# Nanobody changes against a clover zinc-binding domain protein

A helix-borne phenylalanine, flanked by leucines and charged side chains, marked the site on the reverse transcriptase zinc-binding domain-containing protein of Trifolium subterraneum. All structures and outcomes here were model predictions, and experiments might show otherwise.

Target: MLLGMQAILFCALCGDSVESVDHLFTSCDSIFRVWYKLARWLGFQFFSPNSITSLFEGFLGISMNRKFRLGWMLVWHAAVWAIWNSRNDIIFARGTVSIVDTLVEKVKLSSWKWFLAKNPGNPCSFYEWEVQPVLCWSR

Starting nanobody: QVQLQESGGGLVQPGGSLRLSCAASGTILSDFGVGWYRQAPGKERELVASIMMDDLTLYAESVEGRFTISRDNVKNTLYLQMNSLKPEDTAMYYCRDYLTDSWGQGTQVTVSS

Predicted complex (target, then binder):
């Protein structure tokens, strides 16, 4: 489904730029910091692209291994949902701006839950997911 | 053996429409994510649109509002509806299954008066 970016609206998260998909998900200062922390958690160098499609391709291209590709993409998917929900919560007066660490924790939890759903029987605890998710992916 | 077969390309005038199809065998397109890419002469292959599990979609800014990605899980087929075509949309279009990292051989789209 297409995202509705039609209204003239400043970014709900930073207030400094006109809203766009690329700003909301890549160049917004708070969101850049979310991706940086996720990259550090997952053990790769983060390079901030100017577009969400370039960001997606970066995640898709990190690993040649099918299992690792699933893990990376679940994290990316969870991040997009957490950012979008945070934006919507502000726009629709359902909350205030989430801090970077809160968004990162939401991403870790959501991606872990989706991973377990895709890999029933995998003995991956949330602690393992937070500390060394690659162990869960390789299992 | 994963096989992806694109079809639906052709020559169209500016402002016209085309619908591309990608039929898959050896993989299930709804299991993870799948997308359309394009490559114009002398350029790098670029992502056009993706559809992920739970139907989250992405579009390149250059096609947003004009192109619509969809899939038919019964037919195991990915689609790209391309409206308001412009000469810069001229390219070879490929589908890609992300789970298996498999590509089709492509279908040519040419937008010219």
């Amino acid at each position: 489904m297409l995202l509705g970016m039609q209204a003239i609206l400043f970014c709900a998260l930073c207030g400094d730029s006109v809203e766009s998909v690329d700003h909301l998900f890549t160049s917004c200062d708070s969101i850049f910091r979310v991706w940086y922390k996720l990259a550090r958690w997952l053990g790769f160098q983060f390079f901030s692209p100017n577009s969400i499609t370039s960001l997606f391709e970066g995640f898709l291209g990190i690993s040649m291994n099918r299992k690792f590709r699933l893990g990376w993409m679940l994290v990316w998917h969870a991040a997009v949902w957490a950012i979008w929900n945070s934006r919507n919560d502000i726009i629709f007066a359902r909350g205030t701006v989430s801090i970077v660490d809160t968004l990162v924790e939401k991403v870790k939890l959501s991606s872990w839950k989706w991973f377990l759903a895709k890999n029933p029987g995998n003995p991956c605890s949330f602690y393992e997911w937070e500390v060394q998710p690659v162990l869960c992916w390789s299992r | 053996q994963v096989q992806l077969q694109e079809s639906g390309g052709g020559l169209v005038q500016p402002g016209g429409s085309l619908r591309l199809s990608c039929a898959a065998s050896g993989t299930i397109l709804s299991d993870f994510g799948v997308g359309w890419y394009r490559q114009a002469p002398g350029k790098e292959r670029e992502l056009v649109a993706s559809i992920m599990m739970d139907d989250l979609t992405l579009y390149a800014e250059s096609v947003e509002g004009r192109f619509t990605i969809s899939r038919d899980n019964v037919k195991n087929t990915l689609y790209l509806q391309m409206n308001s075509l412009k000469p810069e949309d001229t390219a070879m279009y490929y589908c890609r299954d992300y789970l298996t990292d498999s590509w089709g051989q492509g279908t040519q789209v040419t937008v010219s008066s």

Numbering is sequential along each chain, not by an antibody scheme. Each step changed the incumbent, the best binder so far.

## 1. S50R+D55E

In CDR2, binder Ser50 lay against target Phe56, while Asp55 had no steady partner. Probably, S50R+D55E left the binder gripping less tightly, by prediction. No reliable pose emerged, and the start remained the incumbent. A long, charged arginine may have fitted poorly beside the ring.

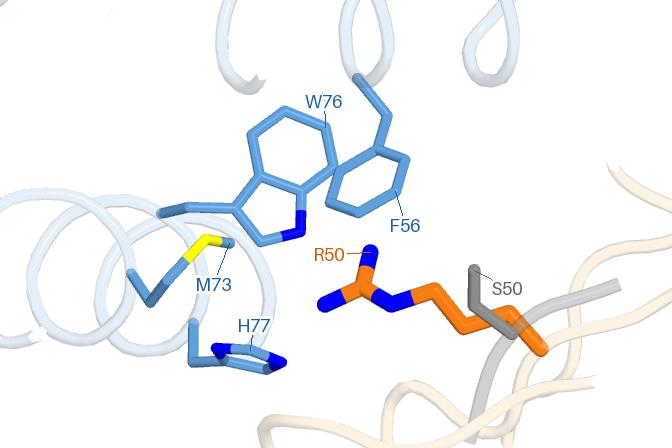
S50R near target Phe56, Met73, Trp76 and His77, with the old side chain gray, the new one orange and target residues blue. Only one of the repeated predictions is pictured each time, with dashes for its possible hydrogen bonds; the text counts only contacts that most of the models share.

## 2. S50V+Y98W

Binder Ser50 touched target Phe56; CDR3 Tyr98 touched target Phe56 and Leu60, with a backbone hydrogen bond to Arg69. On S50V+Y98W, the note was that predicted affinity stayed about the same. Val50 still met target Phe56, and Trp98 traded target Leu60 for Met73, apparently an even exchange of nonpolar contacts. Neither change was kept.

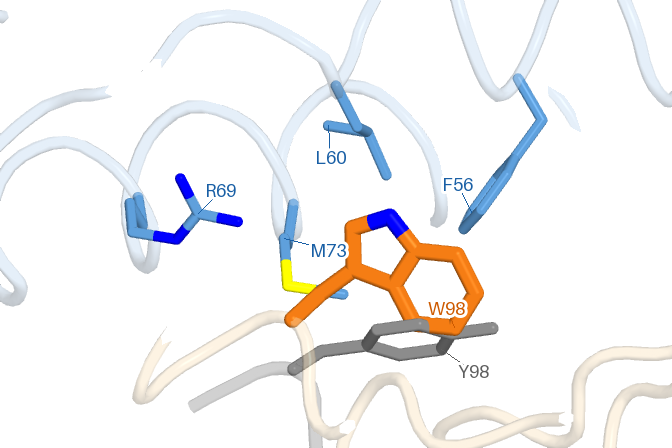
Y98W beside target Phe56, Leu60, Arg69 and Met73.

## 3. Y59H+Y98F

Binder Tyr59 in CDR2 grazed target Thr53, and Tyr98 met target Phe56, Leu60 and Arg69. In the Y59H+Y98F variant, the modelled hold was stronger, making it the incumbent. His59 grazed target Val21 and Phe98 retained only target Phe56. Elsewhere, binder Leu58 reached target Val80 and Glu61 hydrogen-bonded to the target's Asp22 backbone, while Met52 and Leu58 left target Phe56. The binder may have settled differently, but the contacts did not clearly explain the gain.

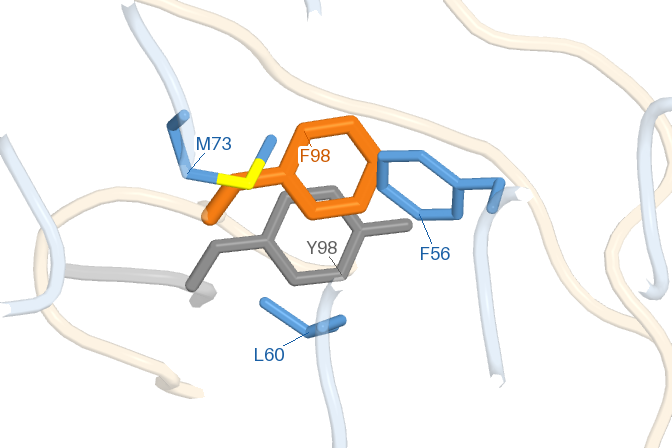
Y98F beside target Phe56, Leu60 and Met73.

## 4. M52S+R96P+L99V

Binder Met52 rested on target Met73 and His77, Arg96 formed a salt bridge with target Glu57, and Leu99 touched target Leu70. Taken together, M52S+R96P+L99V tended to worsen predicted binding greatly. The variant had no dependable pose and was dropped. Two nonpolar side chains had shrunk, and proline may have distorted the base of CDR3.

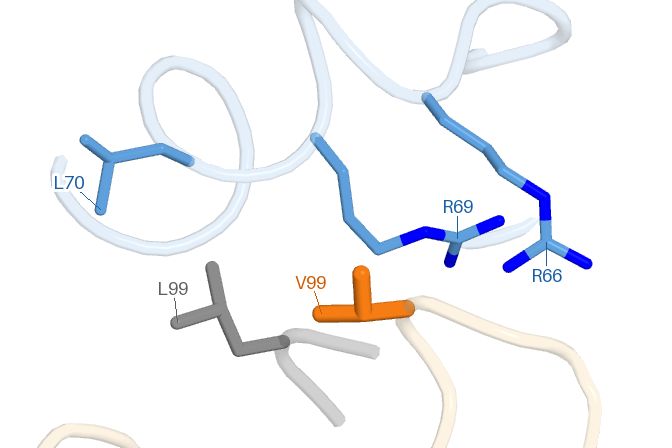
L99V near target Arg66, Arg69 and Leu70, overlaid on the incumbent's pose.

## 5. L56F+T100E+D101Q

Binder Leu56 in CDR2 touched target His77, Val80 and Trp81. In CDR3, Thr100 lacked a stable contact and Asp101 paired with target Arg69. The computed effect of L56F+T100E+D101Q was favorable for binding, and all three were carried forward. Binder Phe56 added target Trp84, Glu100 formed a salt bridge with target Arg66, and Gln101 still touched target Arg69 without the charge pair. Wider aromatic coverage and the new bridge could each have helped.

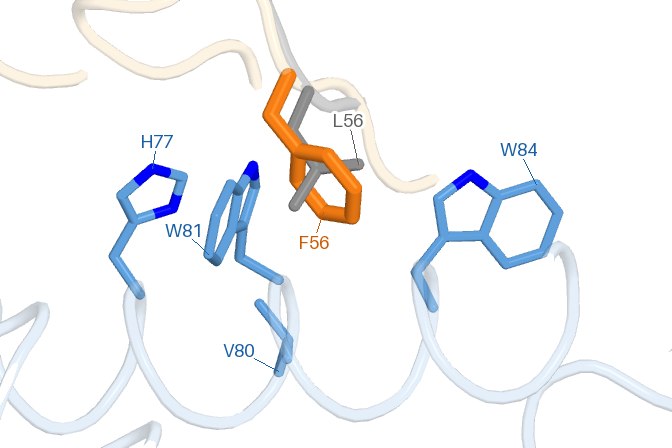
L56F among target His77, Val80, Trp81 and Trp84.

## 6. F98D+L99G+Q101D

Binder Phe98 touched target Phe56 and Leu60 in this incumbent. Leu99 lay on target Arg66 and Leu70, with a backbone hydrogen bond to Arg69, which Gln101 also touched. Relative to the incumbent, F98D+L99G+Q101D sharply weakened the predicted association and was discarded. No pose was trustworthy. Earlier incumbents had carried Asp101, so stripping two hydrophobic side chains seemed the likelier cause.

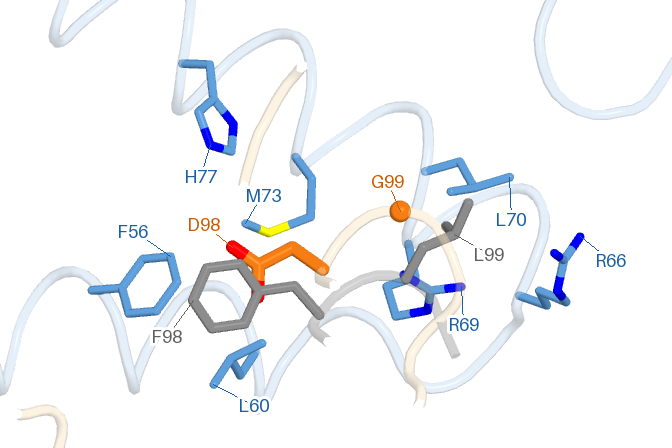
F98D and L99G near target Phe56, Leu60, Arg66, Arg69, Leu70, Met73 and His77.

## 7. D31E+F32I+R96M

In CDR1, binder Asp31 held target Lys118 by a salt bridge and a backbone hydrogen bond, and Phe32 covered target Leu70, Met73 and Leu74. Arg96 met target Glu57 and Leu60. D31E+F32I+R96M probably left the binder more tightly attached in the model, and this became the incumbent. Glu31 preserved both links, and Ile32 added target Lys118 to the same patch. Met96 lost the Glu57 bridge and only brushed target Leu60. A better CDR1 fit was plausible, though no change was isolated.

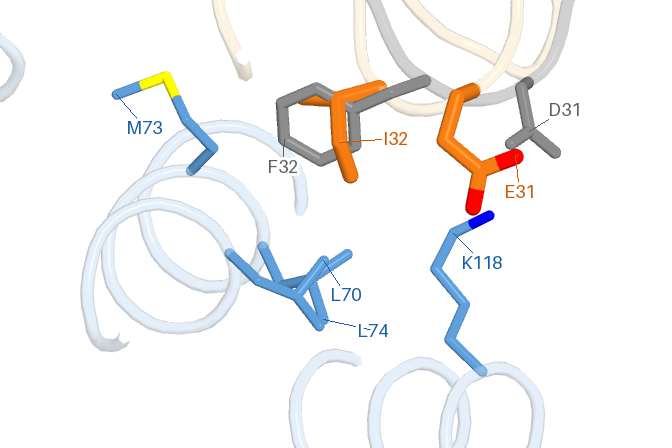
F32I and D31E beside target Leu70, Met73, Leu74 and Lys118.

## 8. F56W+L99Q+Q101I

Binder Phe56 sat on target His77, Val80 and Trp84, and Leu99 met target Arg66, Arg69 and Leu70. Gln101 touched target Arg69 and hydrogen-bonded to the Leu60 backbone. F56W+L99Q+Q101I was noted as greatly weakening predicted affinity and was not retained. Its placement was uncertain. Tryptophan may have been too bulky, glutamine too polar for target Leu70, or isoleucine unable to replace the hydrogen bond.

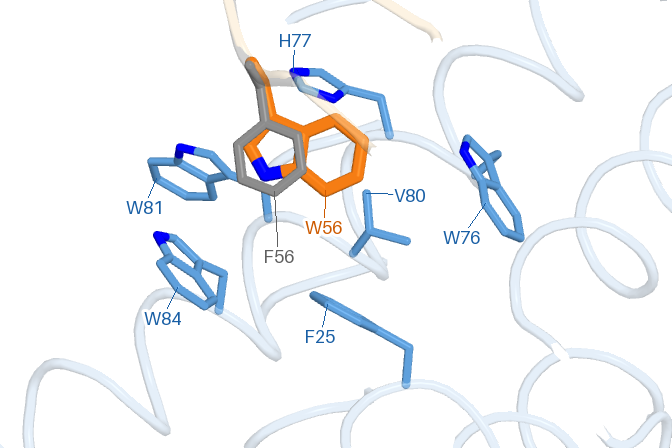
F56W near target Phe25, Trp76, His77, Val80, Trp81 and Trp84, overlaid on the incumbent's pose.

## 9. M53L+D54T+Q101G

Binder Met53 contacted target Leu74, Trp114 and Lys118, Asp54 hydrogen-bonded to target His77, and Gln101 met target Leu60 and Arg69. In the M53L+D54T+Q101G variant, the computed hold was much weaker, so the incumbent stood. Leu53 kept target Trp114 and gained His77 but lost Leu74 and Lys118. Thr54 preserved the hydrogen bond, whereas Gly101 scarcely reached target Arg69. Methionine's reach and glutamine's anchoring may both have been missed.

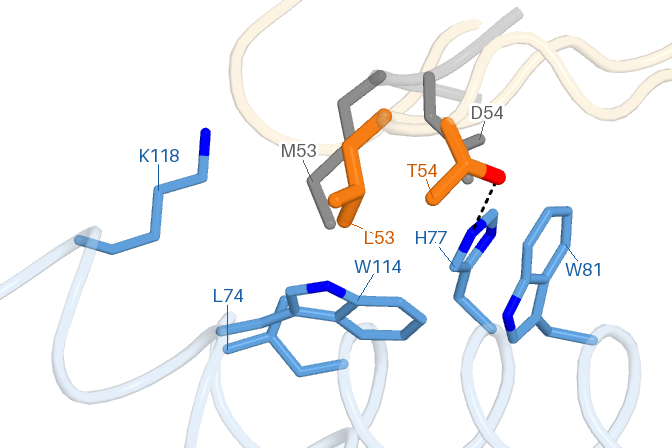
M53L and D54T beside target Leu74, His77, Trp81, Trp114 and Lys118.

## 10. E31R+F56Y+L58G

Binder Glu31 paired with target Lys118, binder Phe56 covered target His77, Val80 and Trp84, and Leu58 nestled against target Phe25, Ile52 and Val80. The combination E31R+F56Y+L58G tended to make modelled binding far worse and was set aside. No credible pose resulted. Arginine would face a like charge, and glycine would vacate a hydrophobic patch; the tyrosine's share was unknown.

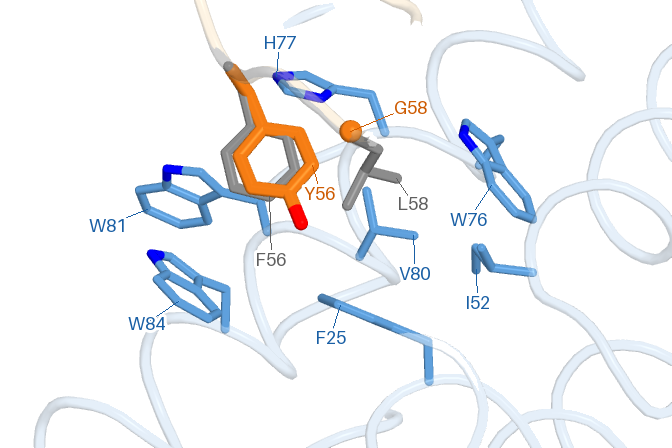
F56Y and L58G near target Phe25, Ile52, Trp76, His77, Val80, Trp81 and Trp84, overlaid on the incumbent's pose.

## 11. F56M+L99F+E100S

Binder Phe56 lay on target His77, Val80 and Trp84, Leu99 met target Arg66, Arg69 and Leu70, and Glu100 bridged to target Arg66. The predicted effect of F56M+L99F+E100S was strongly unfavorable, and the incumbent stayed. With no reliable pose, the suspects were a lost ring at 56, crowding at 99 and a lost charge at 100.

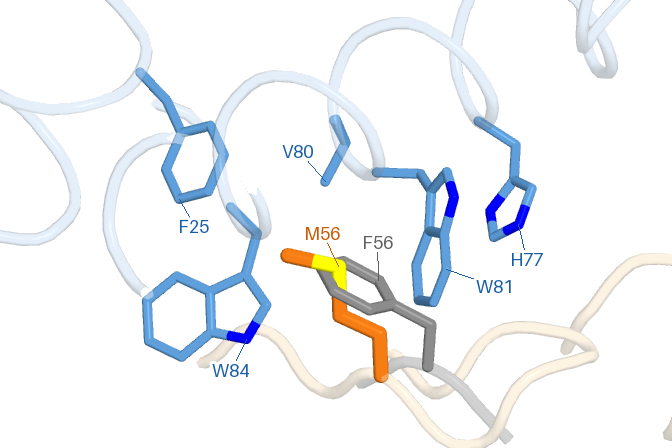
F56M near target Phe25, His77, Val80, Trp81 and Trp84.

## 12. I32M+F56L

Binder Ile32 touched target Leu70, Met73, Leu74 and Lys118, and binder Phe56 touched target His77, Val80 and Trp84. Compared with the incumbent, I32M+F56L greatly weakened the computed association and was dropped. Met32 kept the same partners, while Leu56 exchanged target Trp84 for Trp81. Binder Glu31 lost its salt bridge, Asp54 its hydrogen bond and Leu58 its contact with target Phe25, although CDR3 gained some packing. Alongside step 5, this suggested value in phenylalanine at 56, without isolating it.

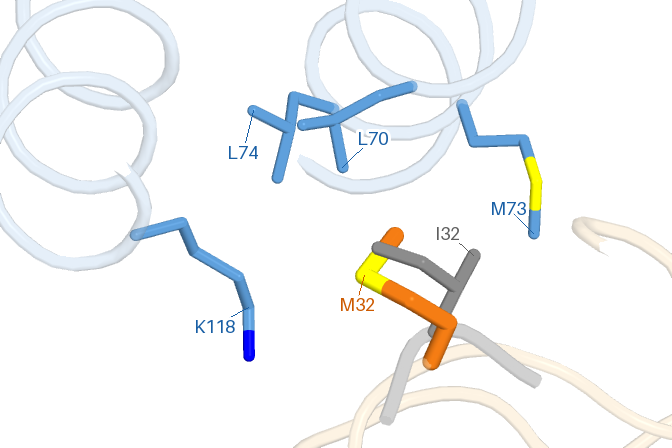
I32M beside target Leu70, Met73, Leu74 and Lys118.

## 13. M52N+D54H+F98I

Binder Met52 rested on target His77, Asp54 hydrogen-bonded to it, and Phe98 lay against target Phe56. Probably, M52N+D54H+F98I left the binder far more loosely attached, as modelled, and it was not kept. The pose was unresolved. Both partners of that histidine had changed character, and ring-to-ring packing may have been missed at 98.

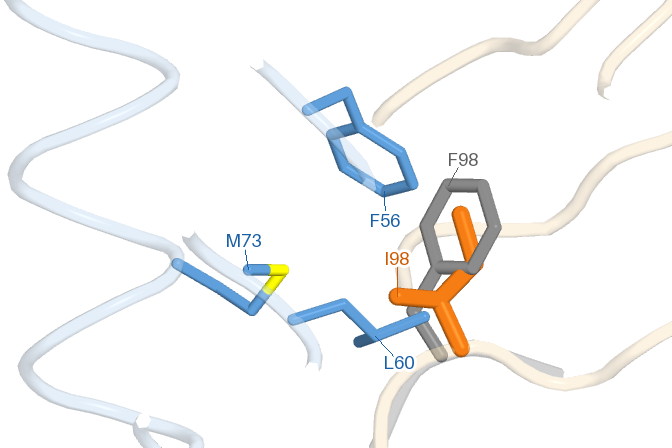
F98I near target Phe56, Leu60 and Met73, overlaid on the incumbent's pose.

## 14. D54N+F98G+Q101D

Binder Asp54 engaged target His77, Phe98 target Phe56, and Gln101 target Leu60 and Arg69. The note on D54N+F98G+Q101D was a large fall in predicted affinity, leaving the incumbent in place. No convincing pose appeared. Glycine presumably uncovered target Phe56, and aspartate at 101 could not donate a hydrogen bond as glutamine's side chain could.

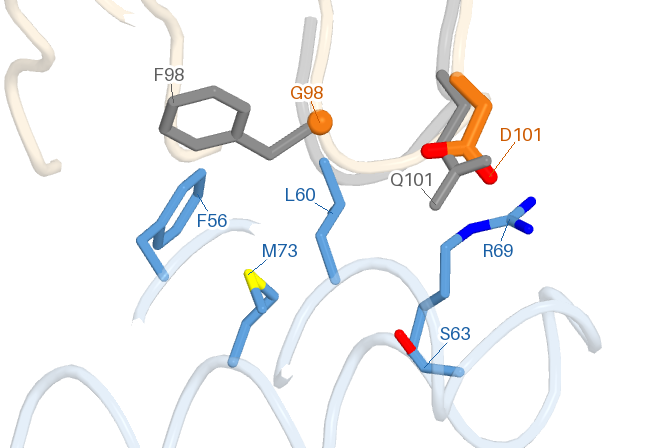
Q101D and F98G near target Phe56, Leu60, Ser63, Arg69 and Met73, overlaid on the incumbent's pose.

## 15. I32W+D54A+F98L

Binder Ile32 covered target Leu70, Met73, Leu74 and Lys118, Asp54 bonded to target His77, and Phe98 touched target Phe56. In the I32W+D54A+F98L variant, the expected hold was much weaker, and the changes were discarded. No pose could be trusted. Tryptophan may have overfilled the patch, while alanine removed a hydrogen-bonding group and leucine an aromatic ring.

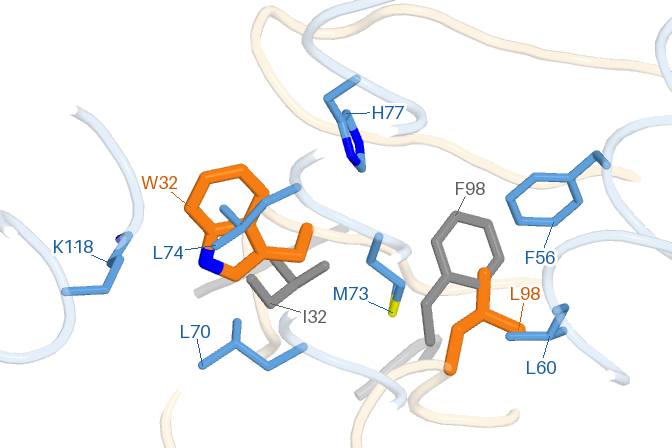
I32W and F98L near target Phe56, Leu60, Leu70, Met73, Leu74, His77 and Lys118.

## 16. M96Y+L99S+E100D

Binder Met96 brushed target Leu60, Leu99 met target Arg66, Arg69 and Leu70, and Glu100 paired with target Arg66. M96Y+L99S+E100D tended to worsen computed binding severely and was not adopted. Placement was again uncertain. Serine offered little nonpolar surface, aspartate may have fallen short of the arginine, and tyrosine may have crowded the loop.

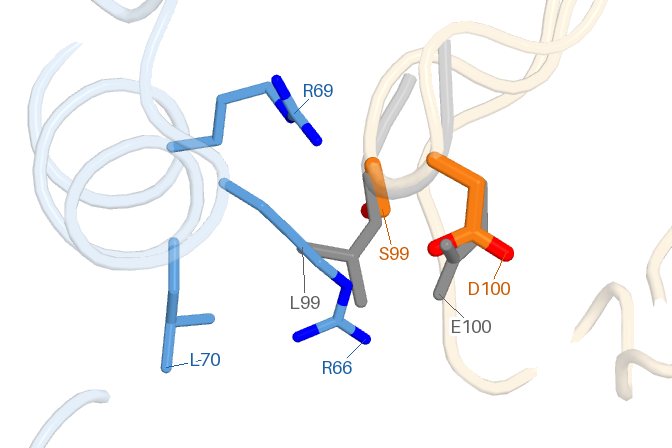
L99S and E100D near target Arg66, Arg69 and Leu70, overlaid on the incumbent's pose.

## What the predictions favored

The best design came from step 7 and carried D31E+F32I+L56F+Y59H+R96M+Y98F+T100E+D101Q. Its interface was confidently modelled, and its predicted binding was far better than the start's.

Final nanobody: QVQLQESGGGLVQPGGSLRLSCAASGTILSEIGVGWYRQAPGKERELVASIMMDDFTLHAESVEGRFTISRDNVKNTLYLQMNSLKPEDTAMYYCMDFLEQSWGQGTQVTVSS

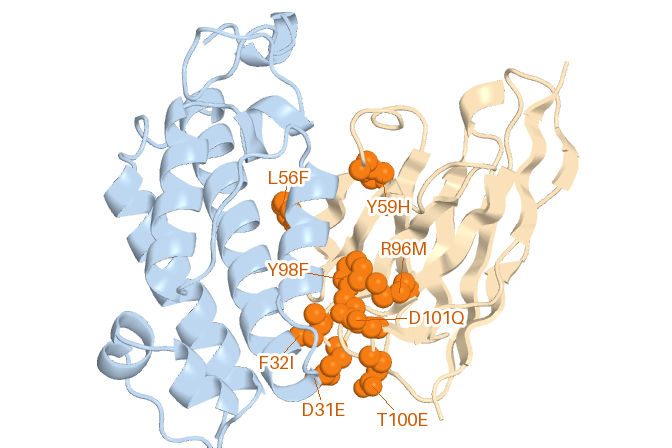
The final complex, with the target pale blue, the binder pale orange and side chains differing from the start as orange spheres.

The predictions favored broad hydrophobic coverage: an aromatic at binder 98 against target Phe56, phenylalanine at 56 against target His77, Val80 and Trp84, and isoleucine at 32 over target Leu70, Met73 and Leu74. Binder Leu47, Met52, Met53, Leu58 and Leu99 completed that surface.

Around it, they favored glutamates at binder 31 and 100 facing target Lys118 and Arg66. Hydrogen bonds ran from binder Tyr37 to target Glu57, Asp54 to target His77, and Gln101 to the target's Leu60 backbone. The salt bridges from binder 96 and 101 appeared dispensable.

Because changes came in groups, individual preferences remained inferences. The predictions argued against arginine at binder 31 or 50, nonaromatic residues at 98, replacing Leu99 or the phenylalanine at 56, and small or polar side chains in place of the hydrophobic anchors.